The target is a serine aminopeptidase S33 domain-containing protein.

Target sequence: MAEYRGYGGSGGQPYLGQLLDDVADLRTHLGLAGARTLVYGRSVGSMMAIEWAATDPTLAGLILESGIADPLERIRLRIHPSELGSELEAGVAERLDHRHKLGSYPGRLLVLHAAGDDLVEPSHARRNHDWAAGPKRLVMFERGDHNTIMGANWKAYLQALAEFISAF

Starting minibinder: MKLKISGVILVIQLTKNDIESIKELFEEFSKEVKKEERKSLPPGQLRIVPIRNKKNGKILAYLVYLSVLL

The two are predicted to dock like this:
Amino acid sequence: MAEYRGYGGSGGQPYLGQLLDDVADLRTHLGLAGARTLVYGRSVGSMMAIEWAATDPTLAGLILESGIADPLERIRLRIHPSELGSELEAGVAERLDHRHKLGSYPGRLLVLHAAGDDLVEPSHARRNHDWAAGPKRLVMFERGDHNTIMGANWKAYLQALAEFISAF
Amino acid sequence: MKLKISGVILVIQLTKNDIESIKELFEEFSKEVKKEERKSLPPGQLRIVPIRNKKNGKILAYLVYLSVLL
């Protein structure tokens, strides 16, 4: 329960920032050497993966599948505009600046995205790829969408992963 | 209104030039994600599931499933 991390006493505010704060504890709990570790993040999970890459300079590699460049664009699809407040916007700007985080990450990046993704538009993949400072590859799949990218493209998908992972 | 979002990351331990292990990893990852989605993880919790090589038992990766409120 996130409450053992102090959530239960903080009132009713959403804890997207709490999730990001948990990256350091997760790394400590797993006890893994960053130089032998790749972090893969899918969709919403990309926010945690990017935070991991931004806060562990030894991380060997980062894989983003259907990864989010601008979280407010994704959030706006799920909520009424009247629910989007300045506090949420400020929090996203402060804690989820993926341009800055990927620009500070020196390791290798693989970006996987479906051209037909209507939930996280393909421009997110291009932005994440463009912002990354280290060696990088973008694979844009013609088939599939946000939910079917792996299944619709399995052979090419596996090949991209194998090429990326085996080069370490 | 509170918006619940769920996500997944995979923390992969490097394995050399073994496409079959990578295939196994992502096949098992897909199965494990479906299991975790059914469990309805409470917001703010992380669940960690090790994914092991079936032949030698070594950890290929950790699946980390998460759920948060905005």

All structures here are predicted, and the binding outcomes are computed from them rather than measured.

In terms of predicted binding, the design with Lys2Thr, Ile5Val, Leu10Glu and Leu69His is a large step backward from the start. The binder sits differently: Glu10 loses leucine's backbone hydrogen bonding to target Tyr40, Val5 leaves target Val44, and His69 leaves target Pro14 and Tyr15. A charge in the binder's largely hydrophobic first strand is a plausible cause.

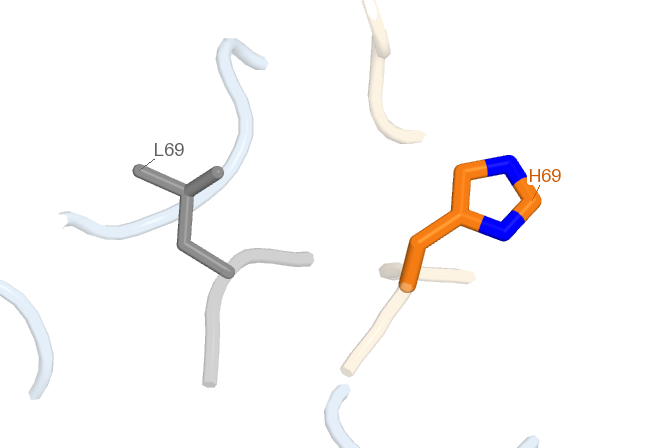
Leu69His, with the old binder overlaid on the new pose, old side chain gray and new orange; target residues, blue in these close-ups, are too distant to draw. The close-ups each come from a single predicted structure, whose polar contacts are dashed; a bond that most other predictions lack is treated as absent in the text.

The next design makes Gly7Asp, Lys23Arg and Leu70Phe on the starting sequence and is predicted to bind more weakly. Asp7 forms a salt bridge with target Arg42, while Phe70 trades target Ile75 for Val44 and Arg78. Binder Ile5 and Phe29 lose their contacts with target Val44 and Arg42, respectively, which may offset the new charge pair.

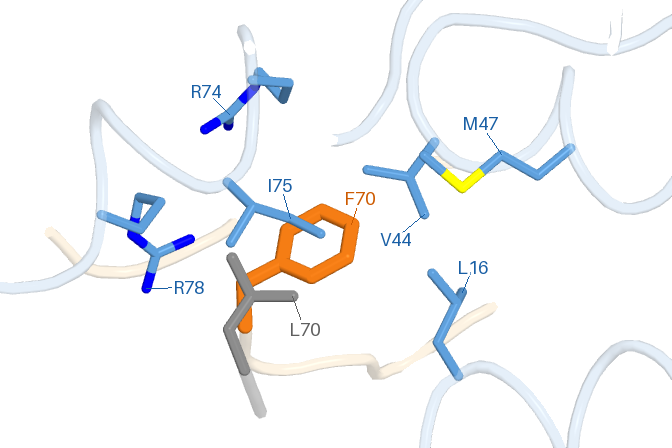
Leu70Phe, old binder overlaid on the new pose, near target Leu16, Val44, Ile75 and Arg78.

In this binder, Leu10Val, Ile12Tyr, Leu14Ala and Phe29Met sharply reduce predicted binding. The first strand keeps its backbone hydrogen bonds, but Tyr12 no longer rests against target Leu38, Ala14 cannot reach target Phe168, and Met29 gives up target Arg42 and Met150. Strand pairing apparently needs side-chain packing too.

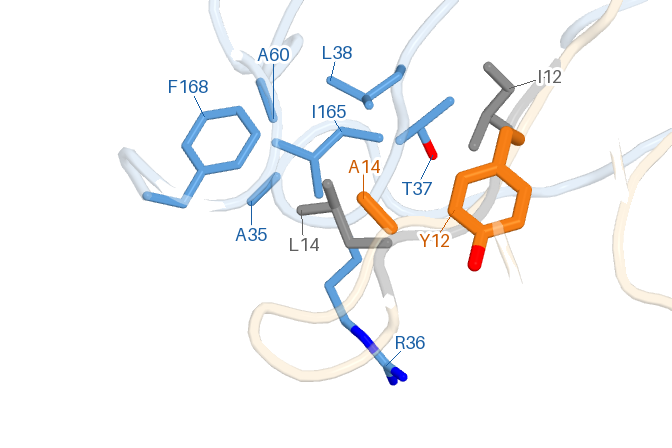
Leu14Ala and Ile12Tyr with target Arg36, Leu38 and Phe168.

The short version for Lys4Asp, Gly7Leu, Ile9Met and Leu70Thr: likely no change in predicted binding. Leu7 fills space beside target Leu19, Val44 and Met48, and Met9 retains target Met48 and Trp52. The small, polar Thr70 lets go of target Leu16 and Ile75, so gains and losses may cancel. The start remains the best design so far.

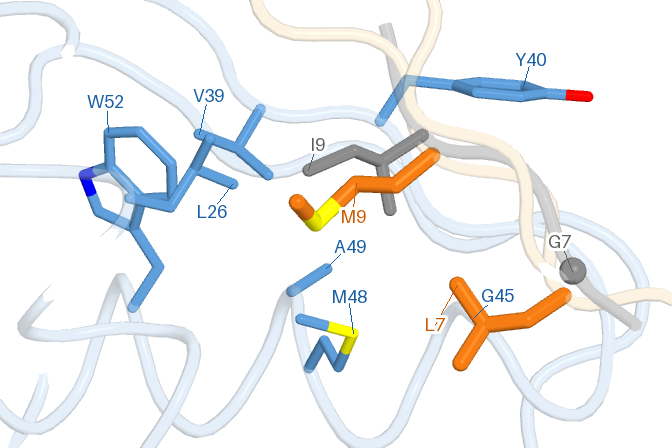
Ile9Met and Gly7Leu with target Val39, Met48 and Trp52.

For predicted binding, Gly7Tyr, Leu10Met, Gln13Val and Leu70Val together are a step backward. Tyr7 covers the same patch as Leu7 did, and Met10 stays against target Tyr40. However, Val13 cannot make glutamine's hydrogen bond to target Thr37, Val70 loses target Ile75, and Ile19 in the binder's helix leaves target Leu158 and Ala162.

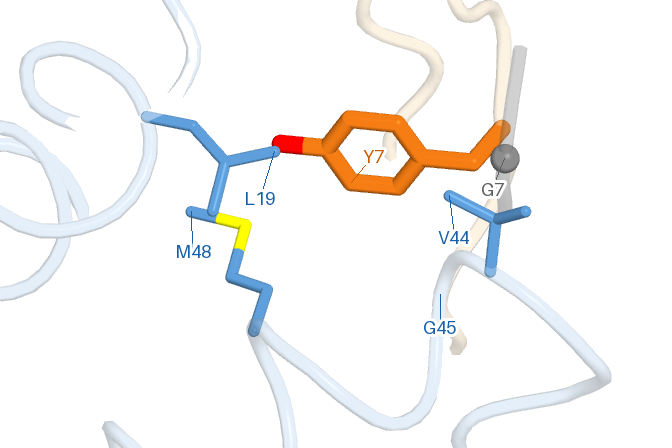
Gly7Tyr with target Leu19, Val44, Gly45 and Met48.

With Ile9Val, Val11Glu and Leu14Tyr, the binder is expected to bind far more weakly than the start. The pose changes: positions 9 and 11 lose their hydrophobic contacts, including target Trp52, and Tyr14 moves to target Ser166. Glu11 is a likely contributor, since burying a carboxylate beside target Leu30 and Trp52 would be costly.

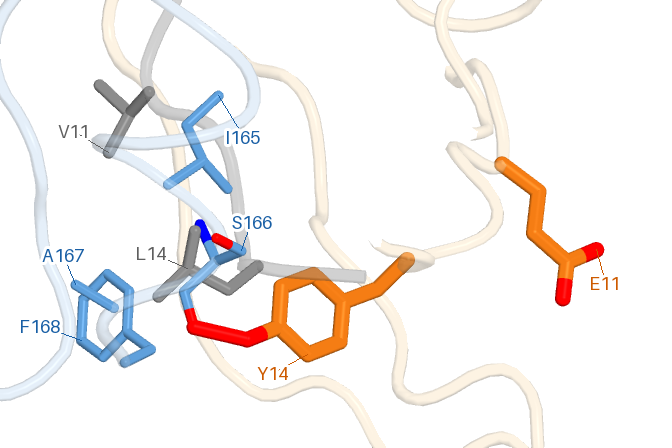
Leu14Tyr and Val11Glu, old binder overlaid on the new pose, with target Ser166 and Phe168.

Here Ile12Tyr, Phe29Arg and Leu66Tyr reduce predicted binding. Arg29 hydrogen-bonds to target Tyr40 but abandons Arg42 and Met150, while Tyr66 adds hydrogen bonds to the target backbone at Val44 and Gly45. These polar gains may not repay the lost packing, which includes binder Val11 against target Leu30.

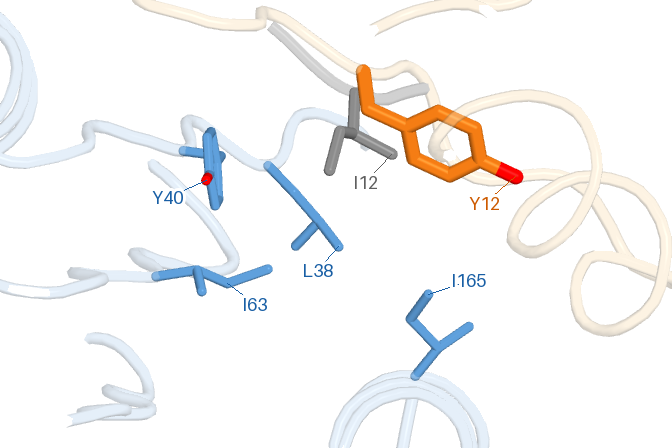
Ile12Tyr with target Leu38, Tyr40 and Ile165.

The short version for Gln13Pro, Leu66Phe and Leu69Tyr: better predicted binding. Phe66 keeps leucine's contacts with target Leu19 and Met48 and extends to Val44 and Gly45, a nonpolar surface suited to its ring. Tyr69 lies against target Pro14 and Tyr15, with backbone hydrogen bonds to Pro14 and Leu16. Pro13 gives up the bond to target Thr37 and may simply be tolerated. All three edits carry forward into the new best design so far.

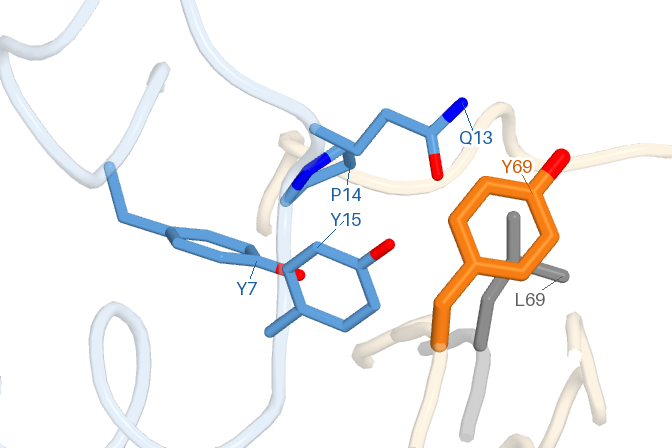
Leu69Tyr with target Tyr7, Pro14 and Tyr15.

In predicted binding, Val11Leu, Arg47Phe and Val49Leu bring neither gain nor loss relative to the best design so far, which stays. Leu11 keeps target Trp52 and exchanges Leu30 for Leu32 and Val39, suggesting room for a larger aliphatic group. Phe47 drops arginine's hydrogen bond to target Tyr4 at no evident net cost.

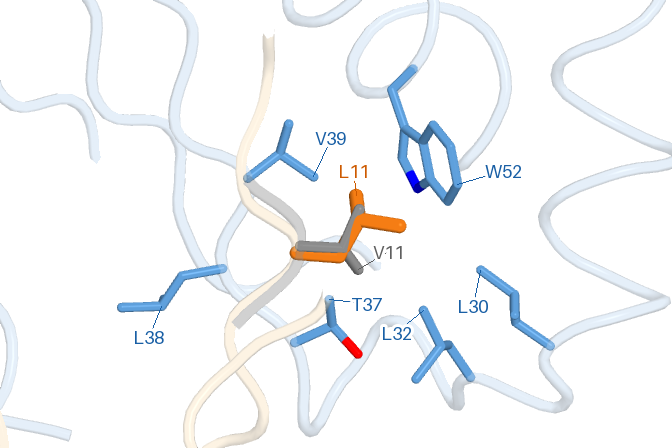
Val11Leu with target Leu30, Leu32, Val39 and Trp52.

The design carrying Gly7Leu, Ile12Tyr and Phe66Lys is predicted to bind far more weakly. Lys66 forms a salt bridge with target Asp22 but vacates Val44, Gly45 and Met48. The first strand slips, so binder Val8 replaces Leu10 opposite target Tyr40, and Tyr12 pairs with target Arg36 instead of Leu38. The new contacts appear to be poor compensation.

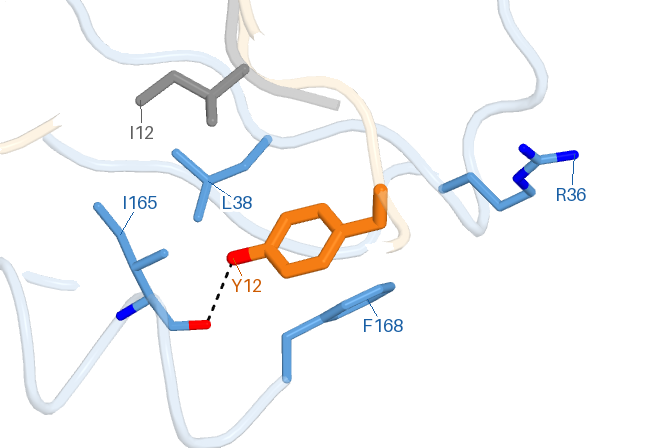
Ile12Tyr, old binder overlaid on the new pose, with target Arg36, Leu38, Ile165 and Phe168.

In this binder, Ile12Ala, Leu14Lys and Leu46Trp lower predicted binding. Ala12 still pairs with target Leu38, but Lys14 loses leucine's packing there and brings a positive charge near target Arg36. In the second strand, Trp46 loses backbone pairing with target Arg5 and contact with Tyr7, perhaps because of its bulk.

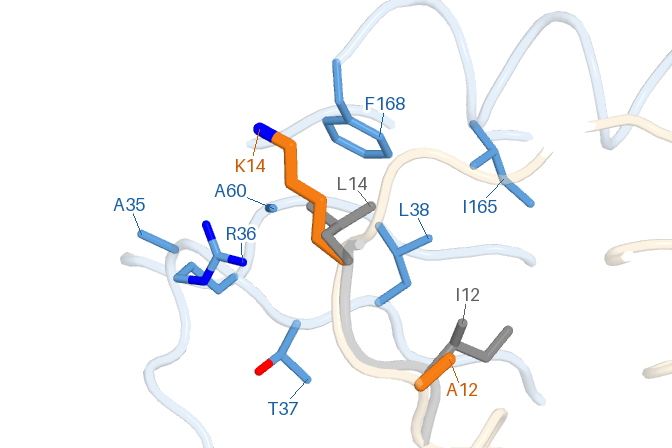
Leu14Lys and Ile12Ala with target Arg36, Leu38 and Phe168.

The short version for Lys2Leu, Leu14Val, Leu41Ala and Ile48Gly: binding is expected to be worse. Val14 retains leucine's neighbors and adds target Thr37, so the trouble may lie elsewhere. Ala41 loses target Tyr4, and Gly48 loses packing and backbone pairing with target Glu3. Glycine is a poor strand former, which may explain why binder Leu46 also unpairs from target Arg5.

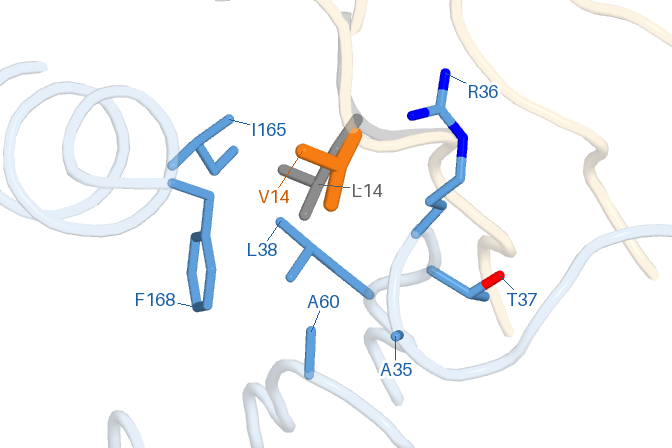
Leu14Val with target Arg36, Thr37, Leu38 and Phe168.

In terms of predicted binding, combining Leu14Ile, Ile19Tyr, Tyr62Arg and Leu70Phe improves on the best design so far. Phe70 keeps target Leu16 and Ile75 and reaches into a hydrophobic pocket formed with Met47, Pro71, Leu88, Val92 and Leu96. Ile14 adds target Thr37, Tyr19 keeps target Leu158 and Ala162, and Arg62 largely withdraws from the interface. Filling the pocket is an attractive explanation, but Phe70 sat differently in an earlier design that was predicted to lose ground, so context seems to matter. All four edits carry forward.

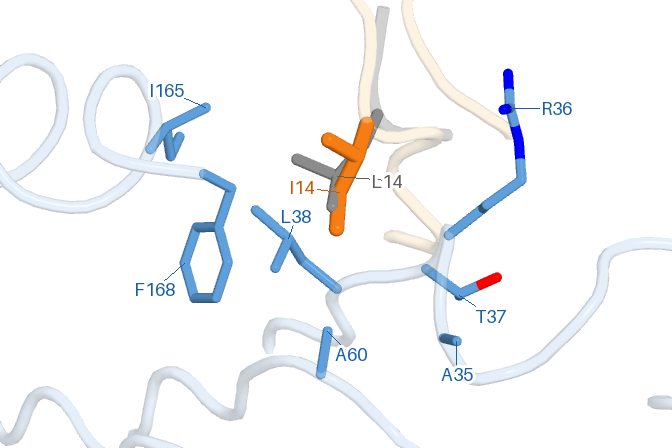
Leu14Ile with target Arg36, Thr37, Leu38 and Phe168.

With Ile14Thr, Arg52Asp and Val68Asn, the binder is predicted to bind far more weakly than this new best. Thr14 keeps isoleucine's neighbors, though it is more polar, and position 52 has no lasting target contact before or after. The clearest loss is Asn68, whose amide leaves the patch of target Tyr7, Tyr15, Leu16 and Leu19 that valine occupied.

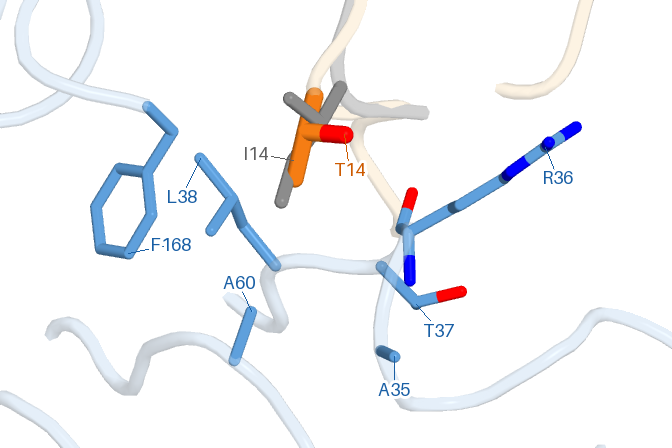
Ile14Thr with target Arg36, Thr37, Leu38 and Phe168.

Here Val11Ile, Phe29Met, Ser30Glu and Ile48Val leave predicted binding about the same, and none is kept. Ile11 retains target Trp52. Met29 releases target Arg42, which gains a salt bridge with Glu30. Val48 loses target Leu26 and Leu30 but, unlike glycine, preserves backbone pairing with target Glu3.

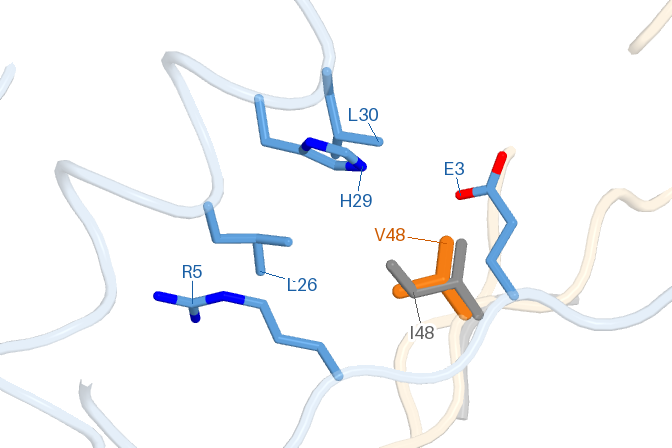
Ile48Val with target Glu3, Leu26 and Leu30.

The short version for Leu10Val, Ile48Gly, Val49Asp and Phe66Trp: weaker predicted binding. Val10 and Trp66 keep their predecessors' contacts. Gly48 again unpairs from target Glu3, and Asp49 puts a like charge near that same residue, so a loosened second strand is a reasonable explanation.

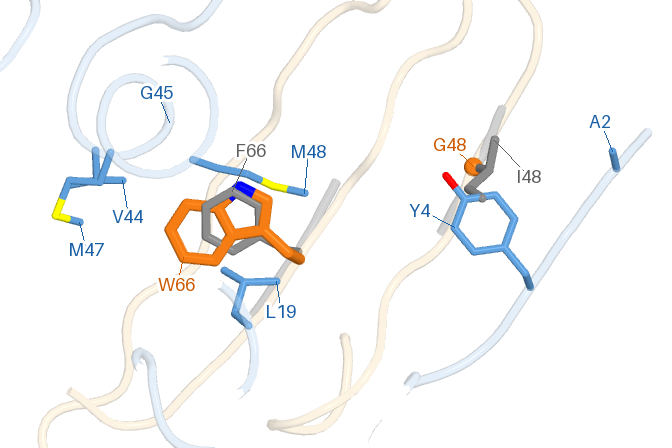
Phe66Trp and Ile48Gly with target Tyr4, Leu19, Val44 and Met48.

For predicted binding, Ile9Val, Ile14Tyr, Phe29Leu and Phe70Leu are a step backward. Val9 falls short of target Ala49 and Trp52, Tyr14 loses target Thr37, and Leu29 loses target Arg42. Leu70 retains only target Leu16 and Ile75 from the pocket. Every edit sheds contact, so none can be singled out.

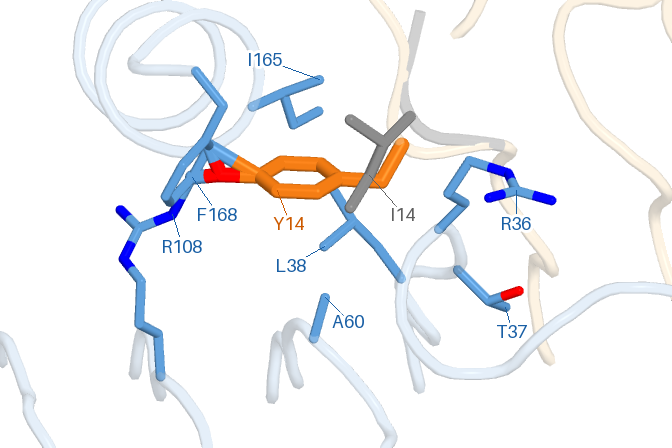
Ile14Tyr with target Arg36, Leu38 and Phe168.

The design with Leu3Val, Leu10Phe, Ile12Phe and Gln45Glu is expected to bind more weakly. Both phenylalanines preserve strand pairing, Phe12 adds target Ile165, Val3 adds target Ile79, and Glu45 switches from target Tyr7 to Tyr4. These contacts do not explain the drop, though the rings may crowd the binder's helix, where Tyr19 loses target Ala162.

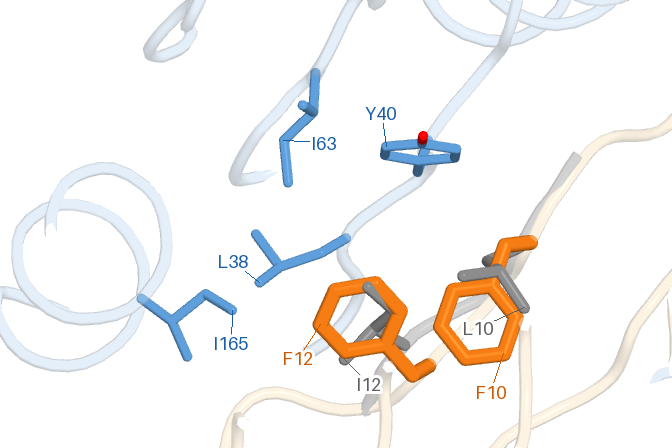
Ile12Phe and Leu10Phe with target Leu38, Tyr40 and Ile165.

In this binder, Gln45Arg, Arg47His and Arg52Thr do not appreciably alter predicted binding and are not kept. Arg45 trades a hydrogen bond with target Tyr7 for a salt bridge with Glu3, and His47 moves from target Tyr4 to Met1 and Glu3. The second strand pairs in a shifted register, suggesting that the target's N-terminus accepts more than one arrangement.

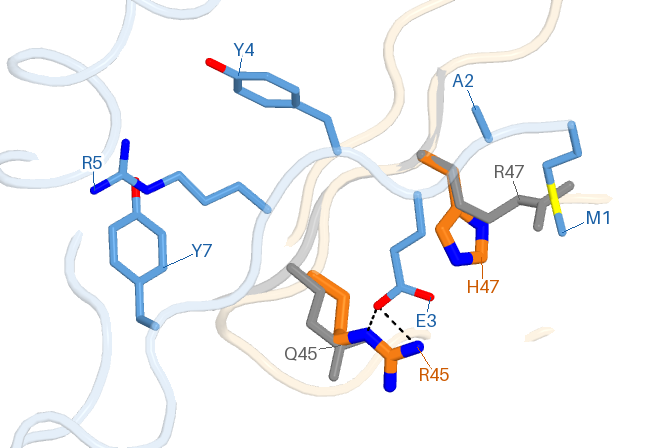
Arg47His and Gln45Arg with target Met1, Glu3, Tyr4 and Tyr7.

The best design overall carries Gln13Pro, Leu14Ile, Ile19Tyr, Tyr62Arg, Leu66Phe, Leu69Tyr and Leu70Phe. It is predicted to bind far better than the start, with a confidently modelled interface.

Final sequence: MKLKISGVILVIPITKNDYESIKELFEEFSKEVKKEERKSLPPGQLRIVPIRNKKNGKILARLVYFSVYF

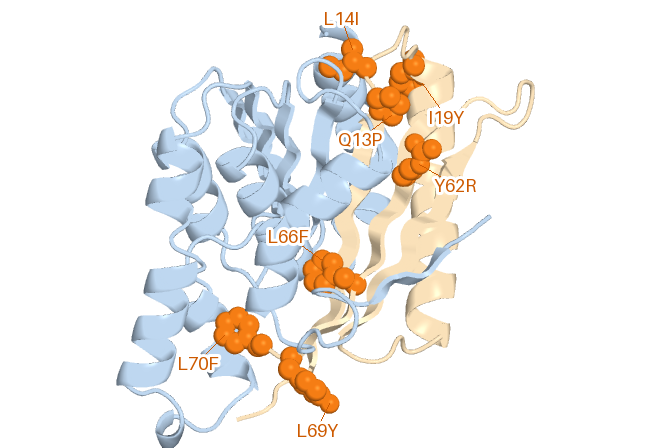
The final complex, target pale blue and binder pale orange, with side chains that differ from the start as orange spheres.

The predictions favor a binder that pairs strands with this target and covers its hydrophobic surfaces, though no edit was tested alone. Binder Leu10, Ile12 and Ile14 pair with target Tyr40, Leu38 and Arg36, and medium-sized aliphatic side chains suit them best. Position 9 favors isoleucine or methionine, and position 11 valine, leucine or isoleucine, all reaching target Trp52. Binder Tyr19, Ile22 and Phe26 provide nonpolar cover for the target helix spanning Trp154 to Ile165.

At the binder's C-terminus, the favored set is Phe66 against target Val44 and Met48, Val68 against target Leu16 and Leu19, Tyr69 along target Pro14 and Tyr15, and Phe70 in the pocket near target Leu88 and Val92. The second strand tolerates more variation, but favors isoleucine or valine at 48, paired with target Glu3.

The predictions argue against charged or polar replacements at binder positions 10, 11, 14, 66 and 68, aromatic rings at 12, glycine at 48, and giving up hydrophobic packing to gain a salt bridge or hydrogen bond.